Student: The target is the small subunit of exodeoxyribonuclease 7 from Alphaproteobacteria, possibly just one domain of it.

Target sequence: MTKKNDKLEIPSDIQKLSFEEGLLELEKIITQLEDGRVTLDESIDIYTRGSQLRVHCESKLKSAKEKIEKIIPLEDGSIESESVEID

The binder is a 122-residue nanobody, starting as: QVQLQESGGGLVQAGGSLRLSCAASGNISGILIEGWYRQAPGKEREFVASIARPGYTYYADSVKGRFTISRDNAKNTVYLQMNSLKPEDTAVYYCAVLSRRGGGLFDFQIYWGQGTQVTVSS

Structure prediction before any mutation:
């Protein structure tokens, strides 16, 4: 019946992951779901963790995008607004 | 999007049999795992059986030996053959599928049917 999708809380073990660590775990989860060696019941739990990881990774990406849009001081003290690479 | 339509529910005497069907339509190429859940009044929804695209089948302990899940690929339909039915099998039975929708970061979706009532009288 009711899913708790109103407040998808991110477990502390996921919160500690970097963007790349989270993406690596997502790739493993995708493989598990596509391999078909899990029950539908197990796949729902894996789906929940995958959704949590996706939210975490998207949050990391959003934070990196916000940092890129900041003015970044140059070595000589001048200021220029520019894009930088994520992470 | 995937649309699921269950059929085959009804009233049956204990010891009898029913076959539930779940026909899938829409964007069905991404379906990976299909299955059945059930929910009796006042109880939580519980897993019954599932079938994955490679053909692996899984059953809850309470139904092993009595229920059989199968798939007709030509009809995009999953069946649940329920034999030796007991009053405790009375529930609304829901079809569910896990589907990959696309190639995004994590683009999976679980779809649920609307349910079909199974009532087993003693």
């Amino acid at each position: 019946m009711t899913k708790k999708n109103d407040k998808l809380e991110i477990p502390s073990d996921i919160q500690k992951l970097s963007f790349e660590e989270g993406l690596l775990e997502l790739e493993k989860i995708i493989t598990q779901l596509e391999d078909g060696r899990v029950t539908l019941d197990e796949s729902i739990d894996i789906y929940t963790r995958g959704s949590q990881l996706r939210v975490h990774c998207e949050s990391k990406l959003k934070s990196a995008k916000e940092k890129i849009e900041k003015i970044i001081p140059l070595e000589d003290g001048s200021i220029e607004s520019e894009s930088v690479e994520i992470d | 999007q995937v649309q699921l339509q269950e059929s085959g529910g009804g009233l049956v005497q204990a010891g009898g049999s029913l076959r539930l069907s779940c026909a899938a339509s829409g964007n069905i190429s991404g379906i990976l795992i299909e299955g059945w859940y059930r929910q009796a009044p006042g109880k939580e929804r519980e897993f019954v059986a599932s079938i994955a695209r490679p053909g692996y089948t899984y059953y809850a302990d309470s139904v092993k030996g009595r229920f059989t899940i199968s798939r007709d690929n030509a009809k995009n339909t999953v069946y649940l053959q329920m034999n030796s039915l007991k009053p405790e099998d009375t529930a609304v039975y829901y079809c569910a599928v896990l589907s990959r929708r696309g190639g995004g970061l994590f683009d999976f979706q679980i779809y649920w049917g609307q349910g079909t009532q199974v009532t087993v009288s003693s």

Which site are we considering?

Tutor: Helical surfaces within target residues L23 to R54, including a loop from G36 to T39. Numbering is sequential along each chain, with no antibody scheme. Every structure and outcome here is computed, and none has experimental confirmation. Each variant is built on the incumbent, the best design so far, and compared with it.

Student: Does Y58N with Q109S and I110V reduce binding to the target?

Tutor: Yes, it reduces predicted binding. Binder position 58 lies in CDR2 and the others in CDR3, both recognition loops. Neither the start nor this variant is placed reliably on the target, so contacts can't explain the drop.

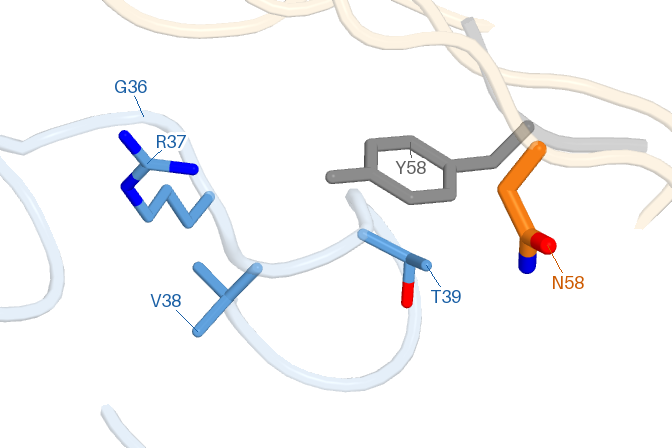
Y58N near target G36, R37, V38 and T39, with the old side chain gray, the new one orange and target residues blue. These views use one predicted model apiece and draw its polar contacts as dashes; the text follows the consensus of the predictions, so the two can differ.

Student: Should I prioritize Y58V with F106D when choosing which binders to make?

Tutor: No, deprioritize it; predicted binding falls. CDR2 and CDR3 each lose an aromatic ring, perhaps costing surface that could be buried. The binding geometry remains uncertain, and neither substitution can be blamed individually.

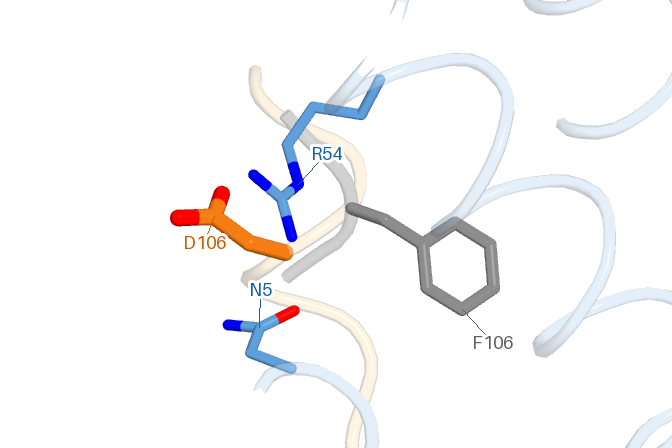
F106D near target N5 and R54, with the old binder laid onto the new pose.

Student: Real talk, is I110V alone bad news for binding?

Tutor: No, it's neutral news: predicted binding holds. The smaller CDR3 side chain rests against target I44 in a complex that is now credible, but that brings no clear gain. The start remains the incumbent.

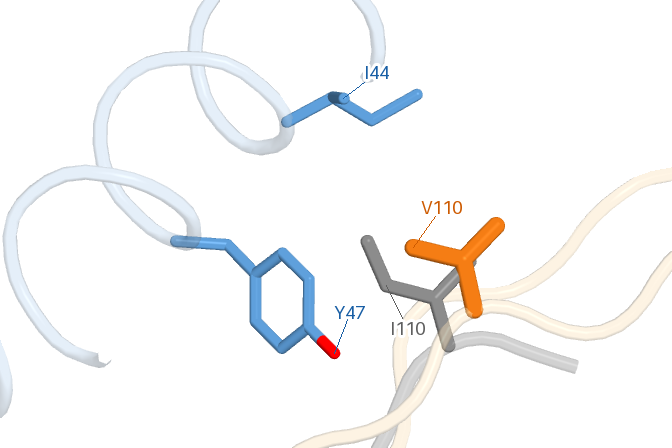
I110V with target I44 and Y47.

Student: Assess whether the L105Y, F108Y and I110A variant is likely to gain or lose affinity.

Tutor: It is predicted to gain affinity and becomes the incumbent. Where the start has no dependable placement, CDR3 now has defined contacts. Binder Y105 lies against target L26 and I30 and hydrogen-bonds to E27. Binder Y108 meets target L33 and Y47 and hydrogen-bonds to E34, while binder A110 only grazes target Y47.

Tyrosine plausibly suits this hydrophobic patch with acidic edges, burying its ring while offering a hydroxyl to glutamate. This variant can't apportion the credit, though.

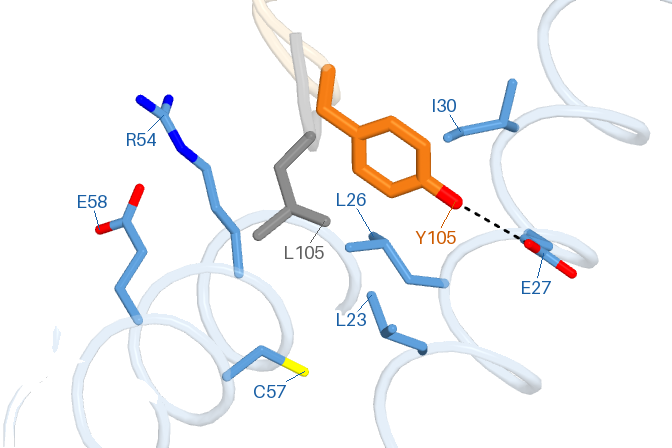
L105Y with target L23, L26, E27, I30 and R54.

Student: Does Y58Q reduce binding?

Tutor: Yes, predicted binding drops sharply. In the incumbent, binder Y58 lies along target R37, V38 and T39 and hydrogen-bonds to the G36 backbone. With glutamine, no reliable arrangement emerges. It can form hydrogen bonds too, so the broad ring is probably what it fails to replace.

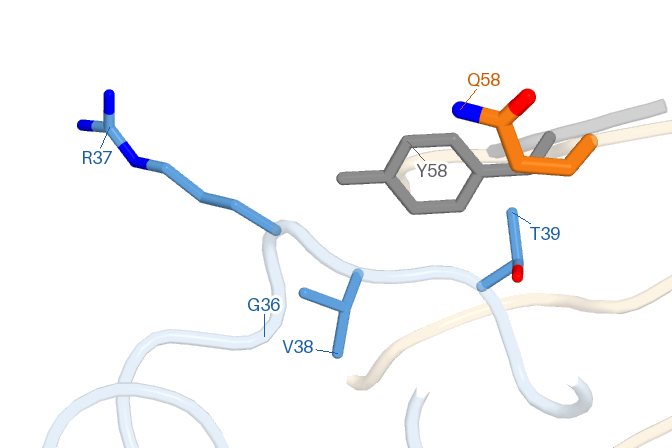
Y58Q beside target G36, R37, V38 and T39.

Student: Should I prioritize Y58D?

Tutor: No, modelled binding falls and the placement becomes uncertain. Aspartate might seem a partner for target R37, but it is short and lacks the ring that covers that loop. The contacts don't explain why it costs less than glutamine.

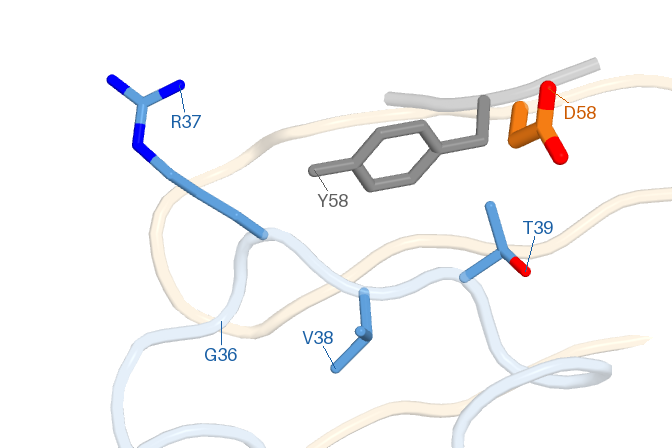
Y58D beside target G36, R37, V38 and T39.

Student: Is I33H bad news for binding?

Tutor: No, good news: predicted binding rises, and I33H is carried forward. In CDR1, isoleucine contacts just target L40. Histidine keeps that contact, adds target G36 and S43, and hydrogen-bonds to the backbone of target L33. Binder L98 also picks up target S43. A compact polar ring seems suited to the end of this helix, where backbone groups can be left wanting partners.

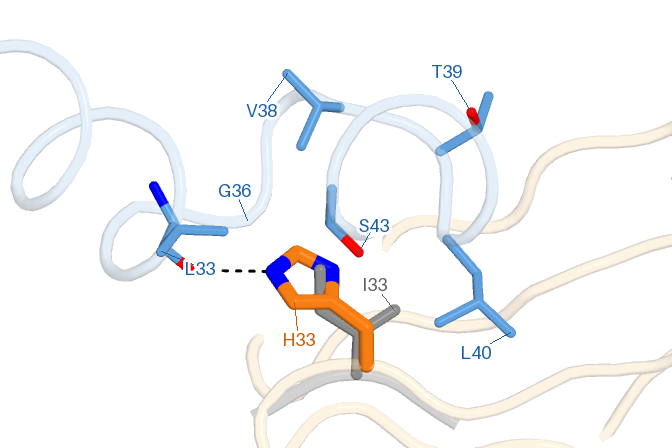
I33H with target L33, G36, L40 and S43.

Student: Is G102S with Q109N likely to gain or lose affinity?

Tutor: A gain is predicted, and both join the incumbent. In CDR3, Q109 only brushes target Y47, whereas the shorter N109 hydrogen-bonds to it. Binder position 102 makes no consistent contact as either residue. Meanwhile binder L98 loses target S43, and binder F106 loses target Y47. The new bond may outweigh those losses, or serine may restrain the loop; the effects aren't separated.

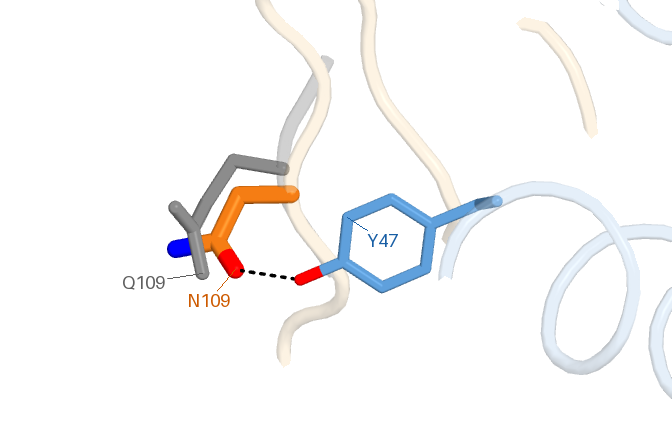
Q109N with target Y47.

Student: Does Y105W with N109Y reduce binding?

Tutor: Yes, computed binding falls. Binder W105 keeps target L23 and L26, but trades I30 for R54 and a hydrogen bond to E27 for one to E58. Binder Y109 gives up the bond to target Y47 and merely skims T2. Elsewhere, binder Y58 gains a bond to the target V38 backbone, and binder A110 gains contact with target Y47. The larger rings may fit less well despite these additions, but either could be responsible.

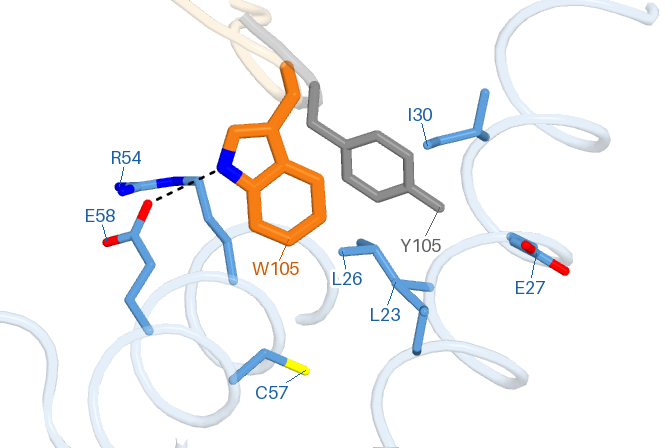
Y105W with target L23, L26, E27, I30, R54 and E58.

Student: Should H33F be a priority to make?

Tutor: No, predicted binding falls steeply. Phenylalanine keeps target G36, L40 and S43 and adds packing against L33 and V38, but cannot make histidine's backbone hydrogen bond. Binder L98 regains target S43, while binder A110 loses target I44. The likely lesson is that extra packing doesn't compensate for covering a polar backbone group without giving it a partner.

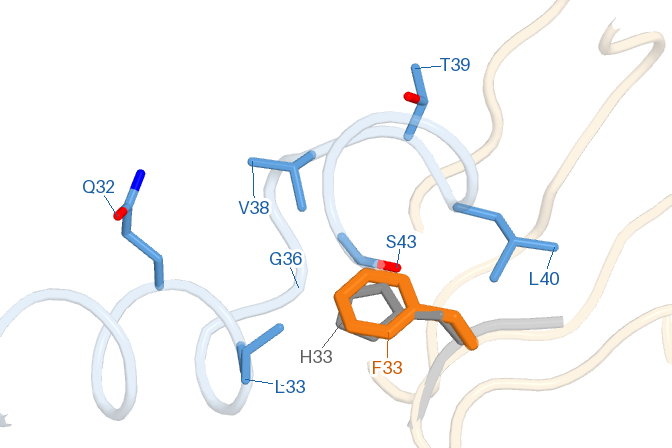
H33F with target L33, G36, V38, L40 and S43.

Student: Frankly, is H33I with Y105P and Y108F bad news?

Tutor: Yes, predicted binding suffers greatly, and the complex is no longer well defined. These substitutions remove the groups that hydrogen-bond to target L33, E27 and E34, respectively, and proline may also reshape CDR3. Their shares of the loss can't be untangled here.

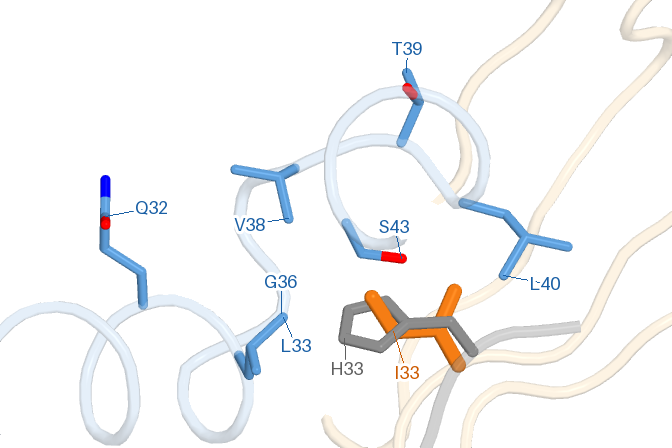
H33I with target L33, G36, L40 and S43.

Student: Assess whether L32Y with Y108I is likely to gain or lose affinity.

Tutor: It is expected to lose a great deal, with no convincing fit remaining. Binder L32, in CDR1, rests against target E34, the same glutamate that binder Y108 bonds to. Tyrosine at 32 might crowd that spot, while isoleucine at 108 has neither ring nor hydroxyl.

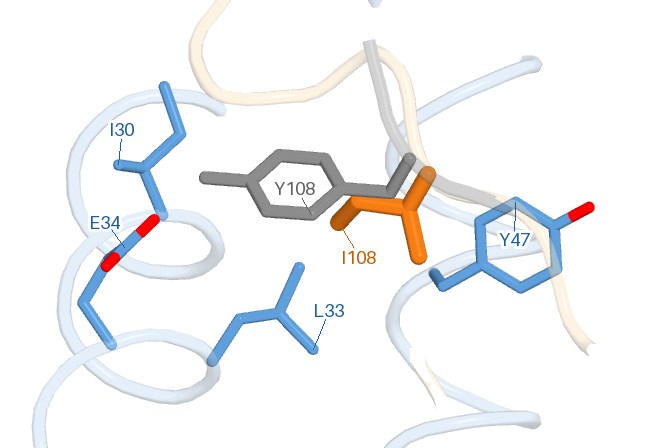
Y108I near target I30, L33, E34 and Y47, with the variant laid onto the earlier design's pose.

Student: Does Y58I with Y108L reduce binding?

Tutor: Yes, predicted binding drops heavily, and the binder can't be placed with confidence. One tyrosine covers the target's loop, and the other sits against its helices. Both replacements are hydrophobic, which suggests that greasiness alone can't stand in for this pair of hydrogen-bonding rings.

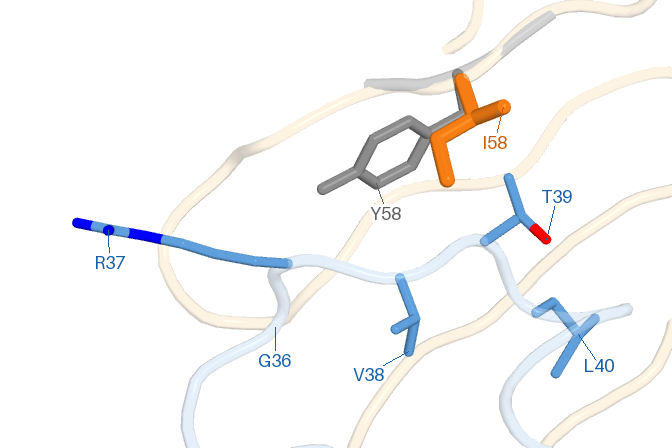
Y58I near target G36 through L40, with the variant laid onto the earlier design's pose.

Student: Should I prioritize R100N?

Tutor: No, deprioritize it; predicted binding is much weaker. Binder R100, in CDR3, forms a salt bridge with target E34, which the short, neutral asparagine hardly reaches. Binder H33 also loses its bond to the target L33 backbone and its contact with target S43. Arginine may therefore both match the charge and help seat the neighbouring contacts.

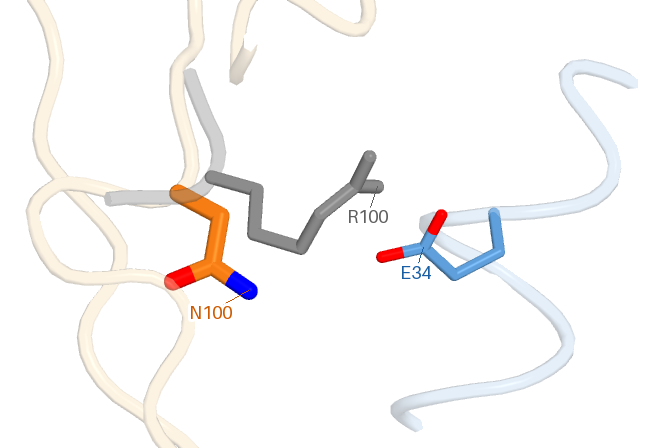
R100N with target E34.

Student: Is Y58N with Y108F bad news for binding?

Tutor: Yes, modelled binding suffers severely, leaving no trustworthy arrangement. The binder loses the ring lying along target R37 to T39 and the hydroxyl serving target E34. Both losses could contribute.

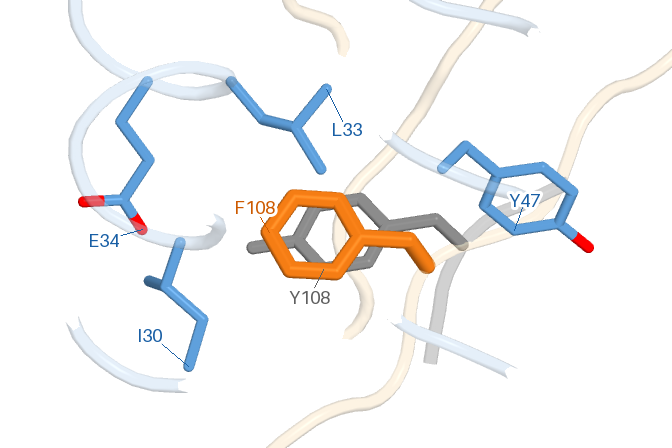
Y108F with target I30, L33, E34 and Y47.

Student: Is Y108I alone likely to gain or lose affinity?

Tutor: A large loss is predicted, and the placement again becomes unreliable, so this substitution is damaging even without L32Y. Branched isoleucine probably can't span target L33 and Y47 as the ring does, and its side chain cannot hydrogen-bond to target E34.

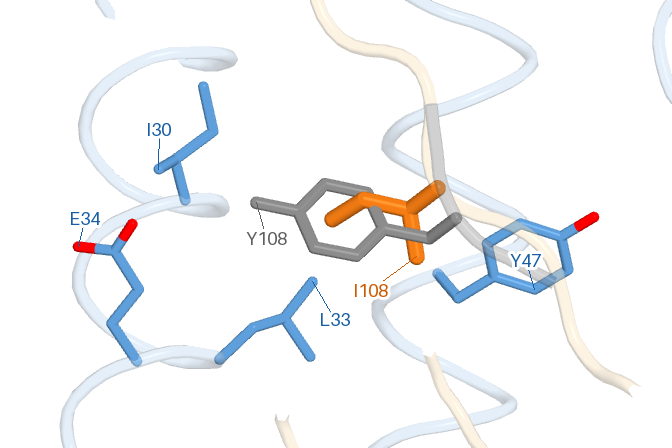
Y108I with target I30, L33, E34 and Y47.

Student: Does A96V with L98K and N109D reduce binding?

Tutor: Yes, predicted binding falls a long way, with no dependable complex to inspect. In the incumbent's CDR3, A96 grazes target L40, L98 sits against target I44 and Y47, and N109 bonds to that same Y47. Burying lysine's charge there could be costly, but valine's bulk or aspartate's charge might also contribute.

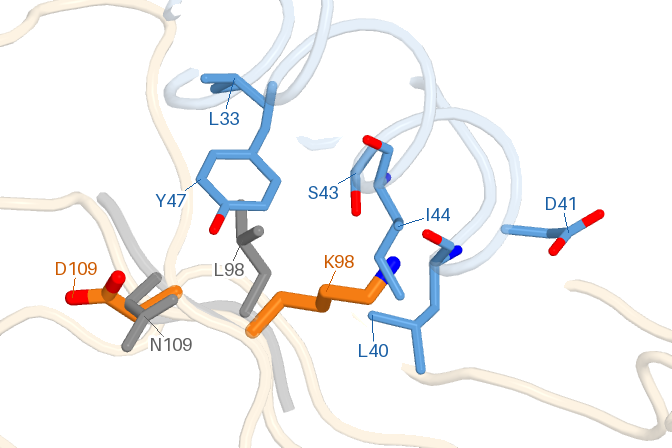
L98K and N109D near target L40, S43, I44 and Y47, with the variant laid onto the earlier design's pose.

Student: Should I prioritize Y108F by itself?

Tutor: No, predicted binding falls sharply. The ring still meets target L33 and Y47 and adds I30, but the hydrogen bond to E34 disappears. Binder F106 regains contact with target Y47 yet loses its backbone bond to target R54, and binder N109 loses its bond to target Y47. Since only a hydroxyl is removed, that group seems to help position much of CDR3.

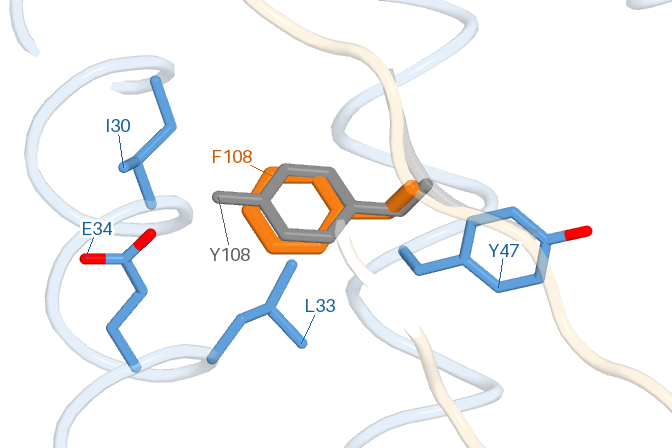
Y108F with target I30, L33, E34 and Y47.

Student: Which design is best overall?

Tutor: The incumbent carrying I33H, G102S, L105Y, F108Y, Q109N and I110A. It is predicted to bind far better than the start, with moderate confidence in its interface.

Final sequence: QVQLQESGGGLVQAGGSLRLSCAASGNISGILHEGWYRQAPGKEREFVASIARPGYTYYADSVKGRFTISRDNAKNTVYLQMNSLKPEDTAVYYCAVLSRRSGGYFDYNAYWGQGTQVTVSS

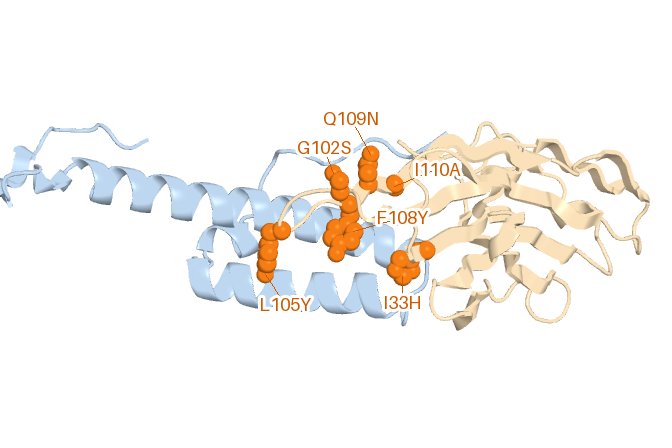
The whole final complex, with the target pale blue, the binder pale orange and side chains that differ from the start as orange spheres.

Student: So what does this target want from a binder?

Tutor: The predictions favor rings that both pack and hydrogen-bond. The clearest cases are binder Y108, with its hydroxyl on target E34, binder H33 at the backbone of target L33, and binder Y58 along the target's loop. They also favor a long, positive side chain at binder 100, again facing target E34.

Binder Y105 at target E27, binder N109 at target Y47, and the hydrophobic binder residues L98 and F106 on the helices look worth keeping, though they change only in combinations. The binder's framework adds Y37, F47 and W112 against the target stretch from T39 to I44, but no variant tests them.

The predictions argue against swapping the tyrosines at binder 58 and 108 for aliphatic residues, putting small polar residues at 58, or shortening and neutralizing R100. They also warn against phenylalanine at binder 33 or 108, where it keeps the packing but gives up the hydrogen bond.